A tryptophan, set on a helix among leucine, methionine and alanine side chains, is the most distinctive residue of the site considered here. It belongs to a secreted protein, the target, whose nearby loops are rich in charged residues. The binder is a 75-residue miniprotein of three helices. All structures and effects on binding described below are estimates made by computation, and none has been measured.

Target sequence: MTSAAERPLLFLDVDGPLIPFGTSPDHPQAAATGAPTPADQGNPLLERLDPGIGPRLLALGCDLVWATTWMEKANEVVAPRIGLPNLPVADWPDTAADAGPDPRGLHWKTRRLVEWAAGRPFIWVDDEISSMDRLWVAAQHPGPSLLHRVEPARGLTDADLSAITDWLDLVTPR

Starting binder: MTREEKEEKYLSFGSEAKYRWYFLGEIPPPPTLKEFLEMFLDISKEILENPKVLEEKRKAIEKGVKEVKEYLKKQ

Here is the predicted structure of the unmutated complex.
């Protein structure tokens, strides 16, 4: 089997795509006051996980990879709540996210994800993707890629999954 | 909020910028046009140092760099 027959990778962030945050018509920014829900003050963000999203992600036919500061905790905490098995974890130094904004506008994950993909077709699902990320990946990654930004207030929606499926239909042999 | 409190509640967001946005309502201002073009030049310099960049991509980026540098000289 050739490398072109390998399934595309999908690099999956948690905060934003799977745990929505920020202001939306359905979720006003009450959390800006630091007021957690009364019933679960230790885990307010986990209540936003959609327990049905995991099977939908598996149905895309990609090799799913955690690309998140949760790292292995995504497997311990997030995956079981949304119906995913343990996934490989893209690793980076514990302090990678603490380095502050890159003055060139490049996300701190971007170079590492292209290295991890190693030429394979990939999708990156994240709420923080900029024009500089798209420029850098388009130039540095030899294969197809989809940098799919989701709106953090909503997370992954049916429209997002449809767009990803449409892209996969274009780049994956039948 | 202390760093320890951030880590307990919100470090999963992966950056202080995301924490400021979510809990403090602070949306950072977008870059100015000049700042954006300077970021483009810096990223393009890194890209052009890679000998494996495809020739057509290299030419397109070199053209953009030339145009941006000329624009910035006129400011």
């Amino acid at each position: 089997m050739t490398s072109a027959a390998e399934r595309p990778l999908l690099f999956l962030d948690v905060d934003g795509p799977l745990i929505p945050f920020g202001t939306s018509p359905d979720h006003p920014q009450a959390a800006a006051t630091g007021a957690p829900t009364p019933a679960d003050q230790g885990n307010p963000l986990l209540e936003r996980l959609d327990p049905g999203i995991g099977p939908r992600l598996l149905a895309l036919g990609c090799d799913l990879v955690w690309a998140t500061t949760w790292m292995e905790k995504a497997n311990e905490v997030v995956a079981p709540r949304i119906g995913l098995p343990n996934l490989p974890v893209a690793d980076w130094p514990d302090t990678a996210a603490d380095a502050g904004p890159d003055p060139r506008g490049l996300h701190w994950k971007t170079r590492r994800l292209v290295e991890w993909a190693a030429g394979r077709p990939f999708i990156w699902v994240d709420d923080e993707i900029s024009s500089m990320d798209r420029l850098w990946v388009a130039a540095q990654h030899p294969g197809p890629s989809l940098l799919h930004r989701v709106e953090p207030a909503r997370g992954l929606t049916d429209a997002d999954l449809s767009a990803i499926t449409d892209w996969l239909d274009l780049v994956t042999p039948r | 909020m202390t760093r320890e409190e951030k880590e307990e509640k919100y470090l999963s967001f992966g950056s202080e910028a995301k924490y400021r946005w979510y809990f403090l309502g602070e949306i950072p201002p977008p870059p100015t046009l000049k700042e954006f073009l300077e970021m483009f030049l810096d990223i393009s310099k890194e890209i052009l140092e890679n000998p494996k960049v495809l020739e057509e991509k290299r030419k397109a980026i070199e053209k953009g760099v030339k145009e941006v540098k000329e624009y910035l000289k006129k400011q």

Each mutant is built from, and compared with, the best design so far, termed the reference. Substitutions always refer to the binder.

## Mutant 1

Ser15Ala/Tyr22Phe/Glu46Met/Lys57Asp is predicted to weaken binding to the target greatly. In the reference, binder Glu46 forms salt bridges with target Arg104 and Arg111, which methionine cannot do. Binder Tyr22 rests on target Phe21, and binder Lys57 hydrogen-bonds to the backbone of target Ala138, a role unsuited to aspartate. The mutant has no reliable placement on the target, and the loss cannot be assigned to one substitution.

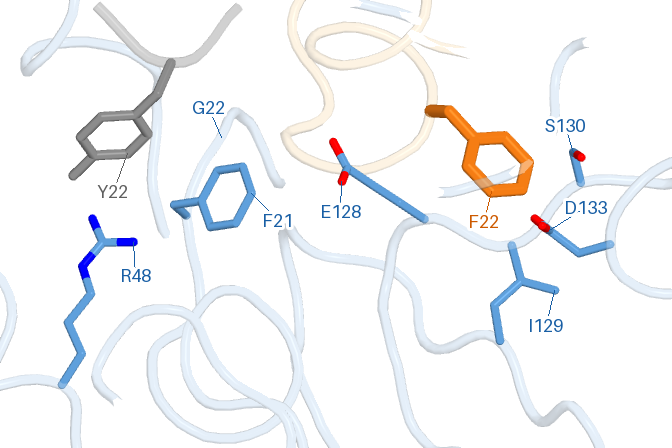
Tyr22Phe near target Phe21 and Gly22, with the old side chain in gray, the new one in orange and target residues in blue. Only one of the repeated predictions is pictured each time, with dashes for its possible hydrogen bonds; the text counts only contacts that most of the models share.

## Mutant 2

When introduced into this binder, Ser12Ala/Gly14Tyr/Phe23Leu/Ile43Trp severely impairs predicted binding. The first three positions only graze the target, whereas binder Ile43, on the second helix, fits against target Arg104, Leu106 and Trp136. Tryptophan may be too bulky here, as may tyrosine in place of glycine, but no dependable complex emerges to test either idea.

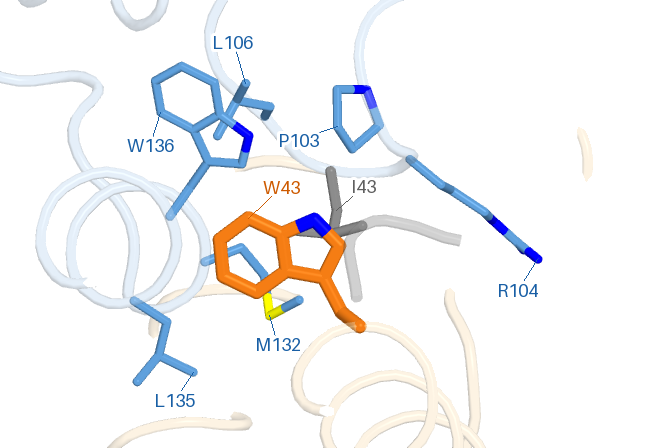
Ile43Trp among target Arg104, Leu106 and Trp136.

## Mutant 3

Leu11Val/Lys18Ile/Ser44Tyr/Glu46His renders the binder far less potent in the prediction, leaving its position unresolved. Binder Lys18, on the first helix, normally pairs with target Asp127 and hydrogen-bonds to the backbone of target Asp15. An isoleucine side chain can do neither, and histidine at position 46 lacks the negative charge that complements the target's arginines. Either loss could contribute.

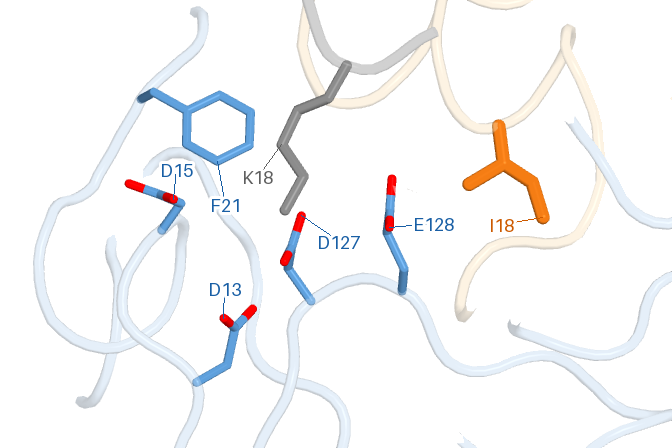
Lys18Ile beside target Asp15, Phe21, Asp127 and Glu128.

## Mutant 4

Arg3Asn/Phe13Tyr/Lys18Tyr/Ile47Tyr is expected to weaken binding sharply, and yields no convincing complex. The charge of binder Lys18 is again removed. Larger, more polar rings also replace binder Phe13, which leans on target Leu45, and binder Ile47, which lies against target Trp136 and Ala139. Their separate effects are unknown.

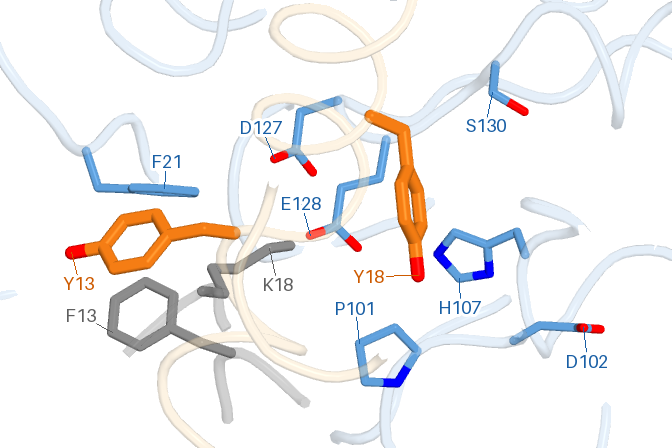
Lys18Tyr and Phe13Tyr, with target Phe21, Asp127 and Glu128 among the residues drawn.

## Mutant 5

Introducing Phe36Met/Met39Phe/Phe40Trp/Glu46Gln strongly impairs modelled binding. In the reference, binder Phe36, Met39 and Phe40 cover target Met132, Pro103 and Leu135, respectively. The replacements remain hydrophobic but differ in shape, and glutamine removes the charge at position 46. No settled arrangement is found, perhaps because this face needs a close fit, the charge, or both.

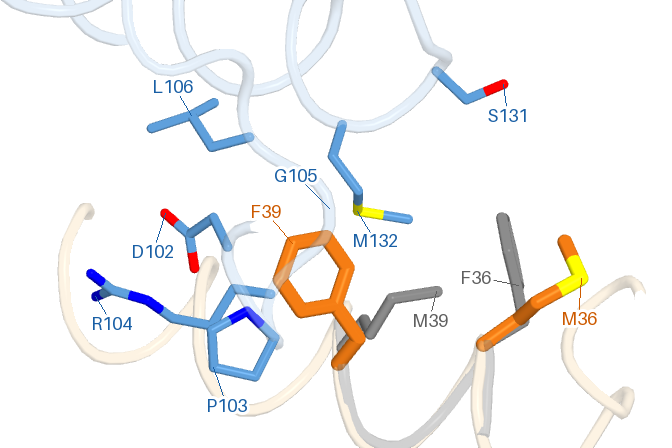
Met39Phe and Phe36Met near target Pro103, Arg104, Ser131 and Met132.

## Mutant 6

Phe13Lys renders the binder more potent, according to the prediction. Where phenylalanine touched target Leu45, lysine lies along target Ala97 and forms a salt bridge with target Asp98. The binder shifts, bringing its Lys18 into a salt bridge with target Glu128, its Trp21 against that same glutamate, and its Phe23 onto target Phe21. A long, positive side chain appears to suit this acidic stretch, although some benefit may come from the repositioning. This mutant becomes the reference.

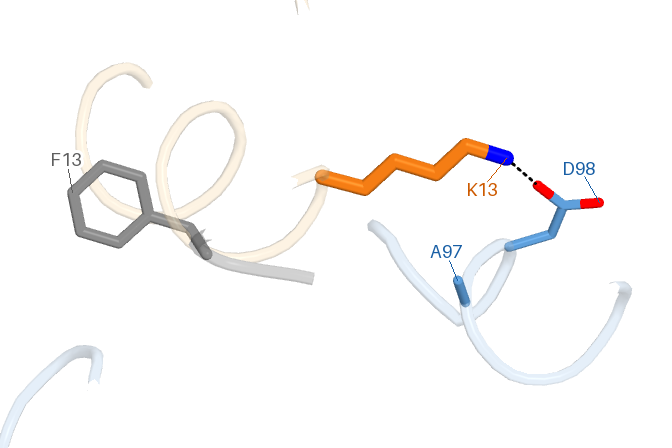
Phe13Lys with target Ala97 and Asp98.

## Mutant 7

Leu11Trp/Lys18Tyr/Pro28Tyr/Pro30Tyr weakens predicted binding drastically. Binder Lys18 now bridges target Asp127 and Glu128, an attraction that tyrosine forfeits, and binder Leu11 already sits against target Trp70, where a larger ring may not fit. The two prolines make no lasting target contact but may shape the binder's loop. The mutant cannot be placed with confidence.

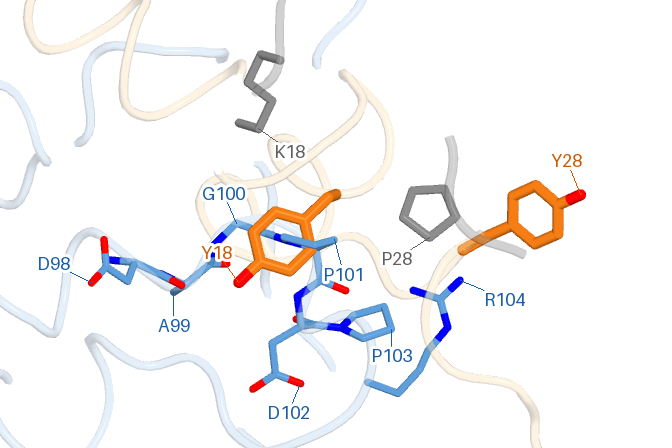
Lys18Tyr and Pro28Tyr, shown with the target segment from Asp98 to Arg104.

## Mutant 8

In this binder, Glu8Leu/Tyr22Lys/Phe23Met/Glu46Lys is computed to impair binding severely, with no well-defined complex. Binder Tyr22 and Phe23 both lie against target Phe21 in the reference, and both rings are removed. The charge at position 46 is also reversed, so a salt bridge with target Arg111 would plausibly give way to repulsion.

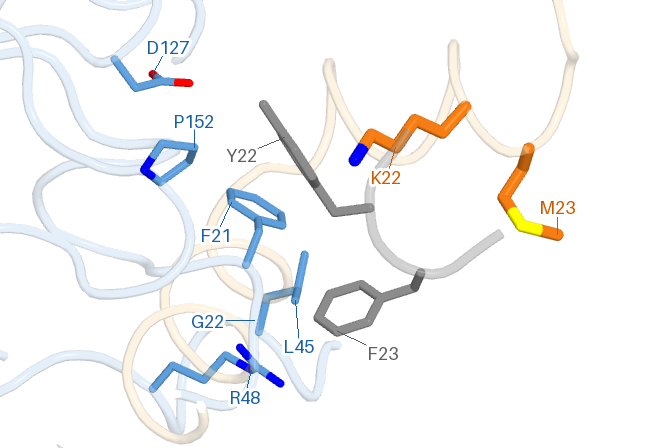
Phe23Met and Tyr22Lys near target Phe21, Arg48 and Pro152.

## Mutant 9

Glu8Arg/Lys13Arg/Ile43Met/Asn50Leu makes the binder less potent in the model. Binder Arg13 keeps the salt bridge with target Asp98 but loses the packing on target Ala97. Binder Leu50 touches target Trp136 instead of hydrogen-bonding to target Gln140. Binder Met43 retains the isoleucine's partners and adds target Leu135, while position 8 stays clear of the target. The added hydrophobic contact apparently fails to offset the losses in the shifted complex.

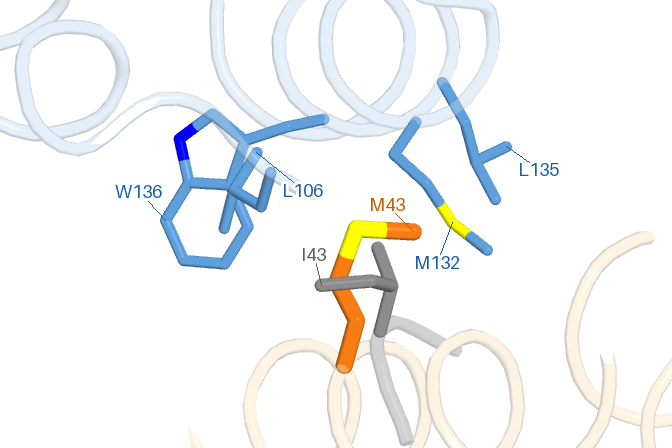
Ile43Met against target Leu106, Met132, Leu135 and Trp136.

## Mutant 10

Lys9Tyr/Tyr10Phe/Tyr22Phe/Phe36His is predicted to weaken binding. Binder Tyr9 reaches target Trp70, and position 10 trades a backbone hydrogen bond with target Asn43 for packing on target Leu45. Binder Phe22 keeps target Phe21 but loses Pro152, and the more polar His36 stays on target Met132. As the binder moves, its Leu11 leaves target Trp70, its Lys18 loses the salt bridge with target Glu128, and its Trp21 leaves that glutamate. These indirect losses may outweigh the new contacts.

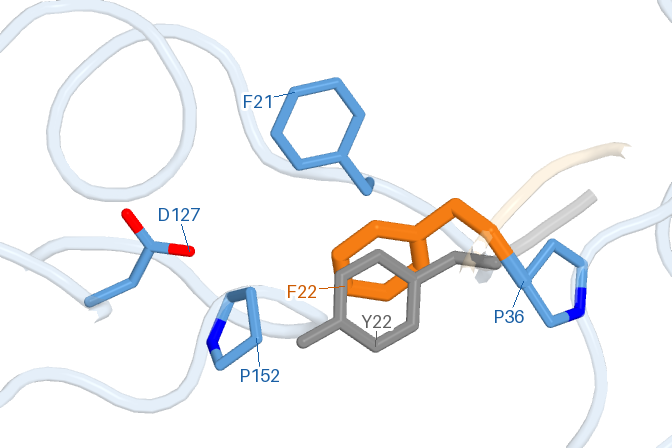
Tyr22Phe near target Phe21 and Pro152.

## Mutant 11

On its own, Lys18Met greatly impairs predicted binding. Methionine approximates the length and flexibility of lysine, but cannot form its salt bridges with target Asp127 and Glu128 or its hydrogen bond to the backbone of target Asp15. With nothing else changed, the binder loses any reliable placement. The charged amino group therefore seems essential to this binding mode, and its removal may help explain mutants 3, 4 and 7.

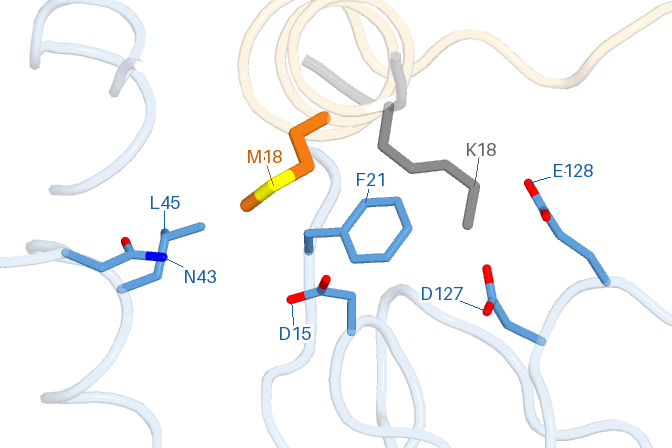
Lys18Met beside target Asp15, Asp127 and Glu128.

## Mutant 12

Lys13Phe/Ser15Leu/Lys18Met/Pro29Trp renders the binder less potent by prediction. Binder positions 13 and 18 abandon their acidic partners and settle on target Leu135, with Phe13 also reaching target Ala138 and Ala139. Binder Leu15 loses the serine's hydrogen bonds to target Asp15 and Trp70, and binder Trp29 meets target Gly105. A complex thus forms despite Lys18Met, but in a different arrangement, presumably because the more hydrophobic first helix now prefers a nonpolar surface.

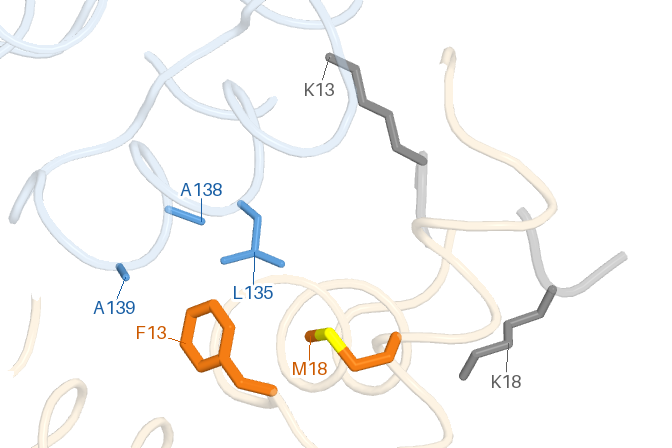
Lys18Met and Lys13Phe with target Leu135, Ala138 and Ala139.

## Mutant 13

Lys13Val/Phe23Val/Pro31Trp/Ile61Leu is expected to weaken binding greatly, and no trustworthy complex results. Valine at position 13 cannot pair with target Asp98, and at position 23 it is probably too short to span target Phe21 and Arg48 as phenylalanine does. Binder Pro31 and Ile61 have little or no target contact, though effects on the fold cannot be excluded.

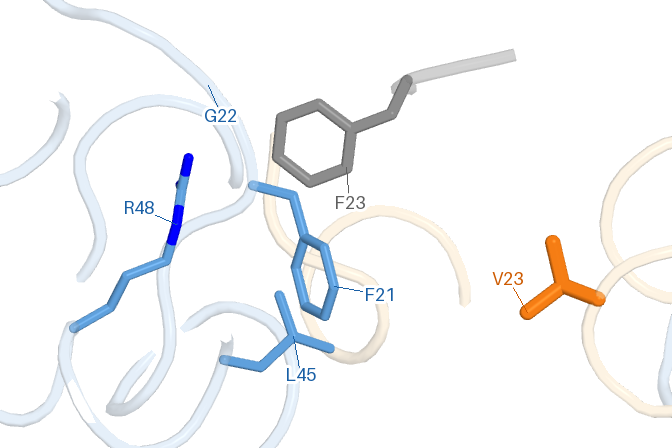
Phe23Val near target Phe21, Leu45 and Arg48.

## Mutant 14

When introduced alone, Met39Ile has essentially no effect on predicted binding. Isoleucine preserves the packing on target Arg104 and adds target Gly105. The binder shifts, its Ser12 hydrogen-bonding to target Trp70 and its Tyr19 engaging target Pro36, while its Leu11 leaves that tryptophan. Gains and losses appear to balance, and the substitution is not retained at this point.

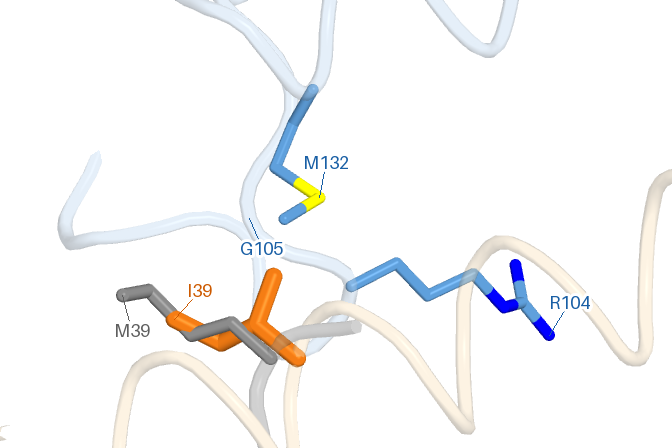
Met39Ile with target Arg104, Gly105 and Met132.

## Mutant 15

Ser12Lys/Trp21Arg/Met39Ile/Val53Ile renders the binder far more potent in the prediction. Binder Trp21 merely rested on target Glu128, whereas Arg21 forms salt bridges with target Asp127 and Glu128 and lies against target Phe21. In the shifted complex, binder Lys18 gives up these acids and pairs with target Asp15. Binder Ile39 adds target Met132, and Ile53 packs on target Ala139, which valine scarcely reached. Binder Lys12 loses the serine's contacts with target Thr69 and Trp70.

Better charge matching by Arg21 is a plausible main cause, since Met39Ile alone changes little, but no mutant isolates it. All four substitutions pass into the new reference.

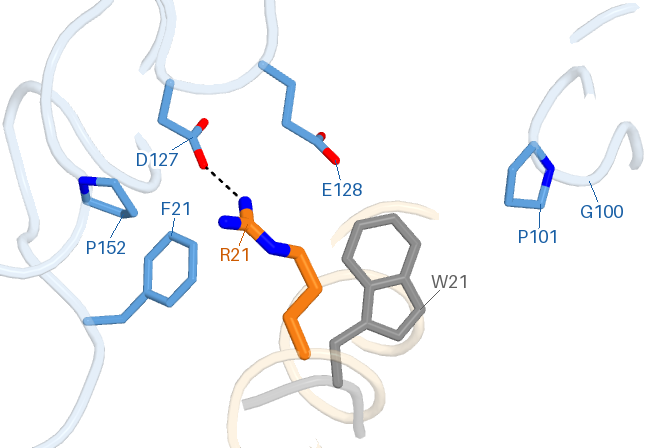
Trp21Arg among target Phe21, Asp127 and Glu128.

## Mutant 16

Ile27Tyr leaves predicted binding about unchanged. Neither side chain at this loop position makes a persistent contact with the target, so the added ring presumably has nothing to engage. The reference is kept.

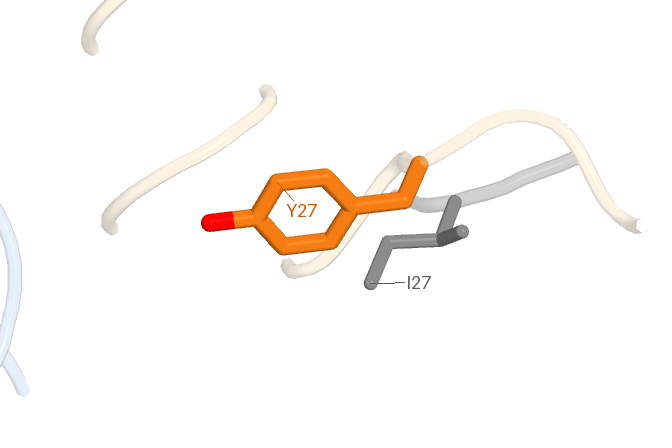
Ile27Tyr, with no target residue close enough to be drawn.

## Requirements of the site

The best design is mutant 15, which carries Ser12Lys/Phe13Lys/Trp21Arg/Met39Ile/Val53Ile relative to the starting binder and is predicted to bind far better.

Final binder: MTREEKEEKYLKKGSEAKYRRYFLGEIPPPPTLKEFLEIFLDISKEILENPKILEEKRKAIEKGVKEVKEYLKKQ

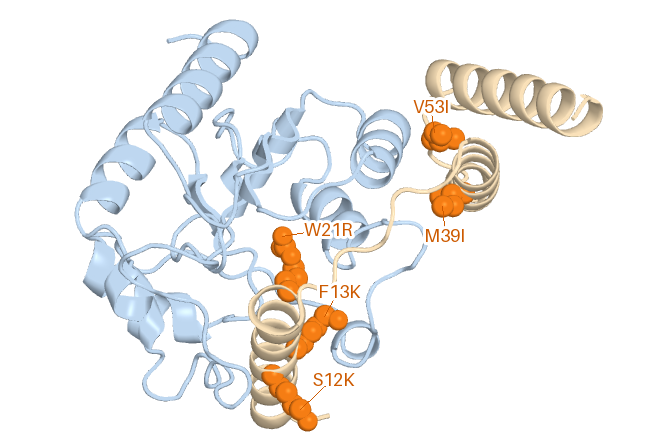
The final complex, with the target in pale blue, the binder in pale orange and side chains that differ from the start as orange spheres.

On the binder's first helix, the predictions favor long, positive side chains facing the target's acids. Lys18, which finally pairs with target Asp15, has the most direct support, and Arg21 serves target Asp127 and Glu128. Lysine is preferred to phenylalanine at position 13, where it ends up hydrogen-bonding to the backbone of target Ala96 and Ala99 while binder Lys9 takes over target Asp98. Among the aromatic residues, binder Tyr10 nestles against target Met71, Trp92 and Trp108, and binder Tyr22 against target Phe21.

On the second helix, the favored designs cover target Leu106, Met132, Leu135 and Trp136 with hydrophobic residues at positions 36, 40, 43 and 47, and accept methionine or isoleucine at 39. Binder Asp42 and Glu46 complement target Arg104, with Glu46 also reaching target Arg111, and binder Asn50 hydrogen-bonds to target Gln140. These preferences are less certain, because only position 39 is varied alone.

The predictions argue most clearly against removing the charge at position 18. More tentatively, they discourage neutralizing or reversing Glu46, enlarging residues that already fit closely, and exchanging polar partnerships for hydrophobic bulk.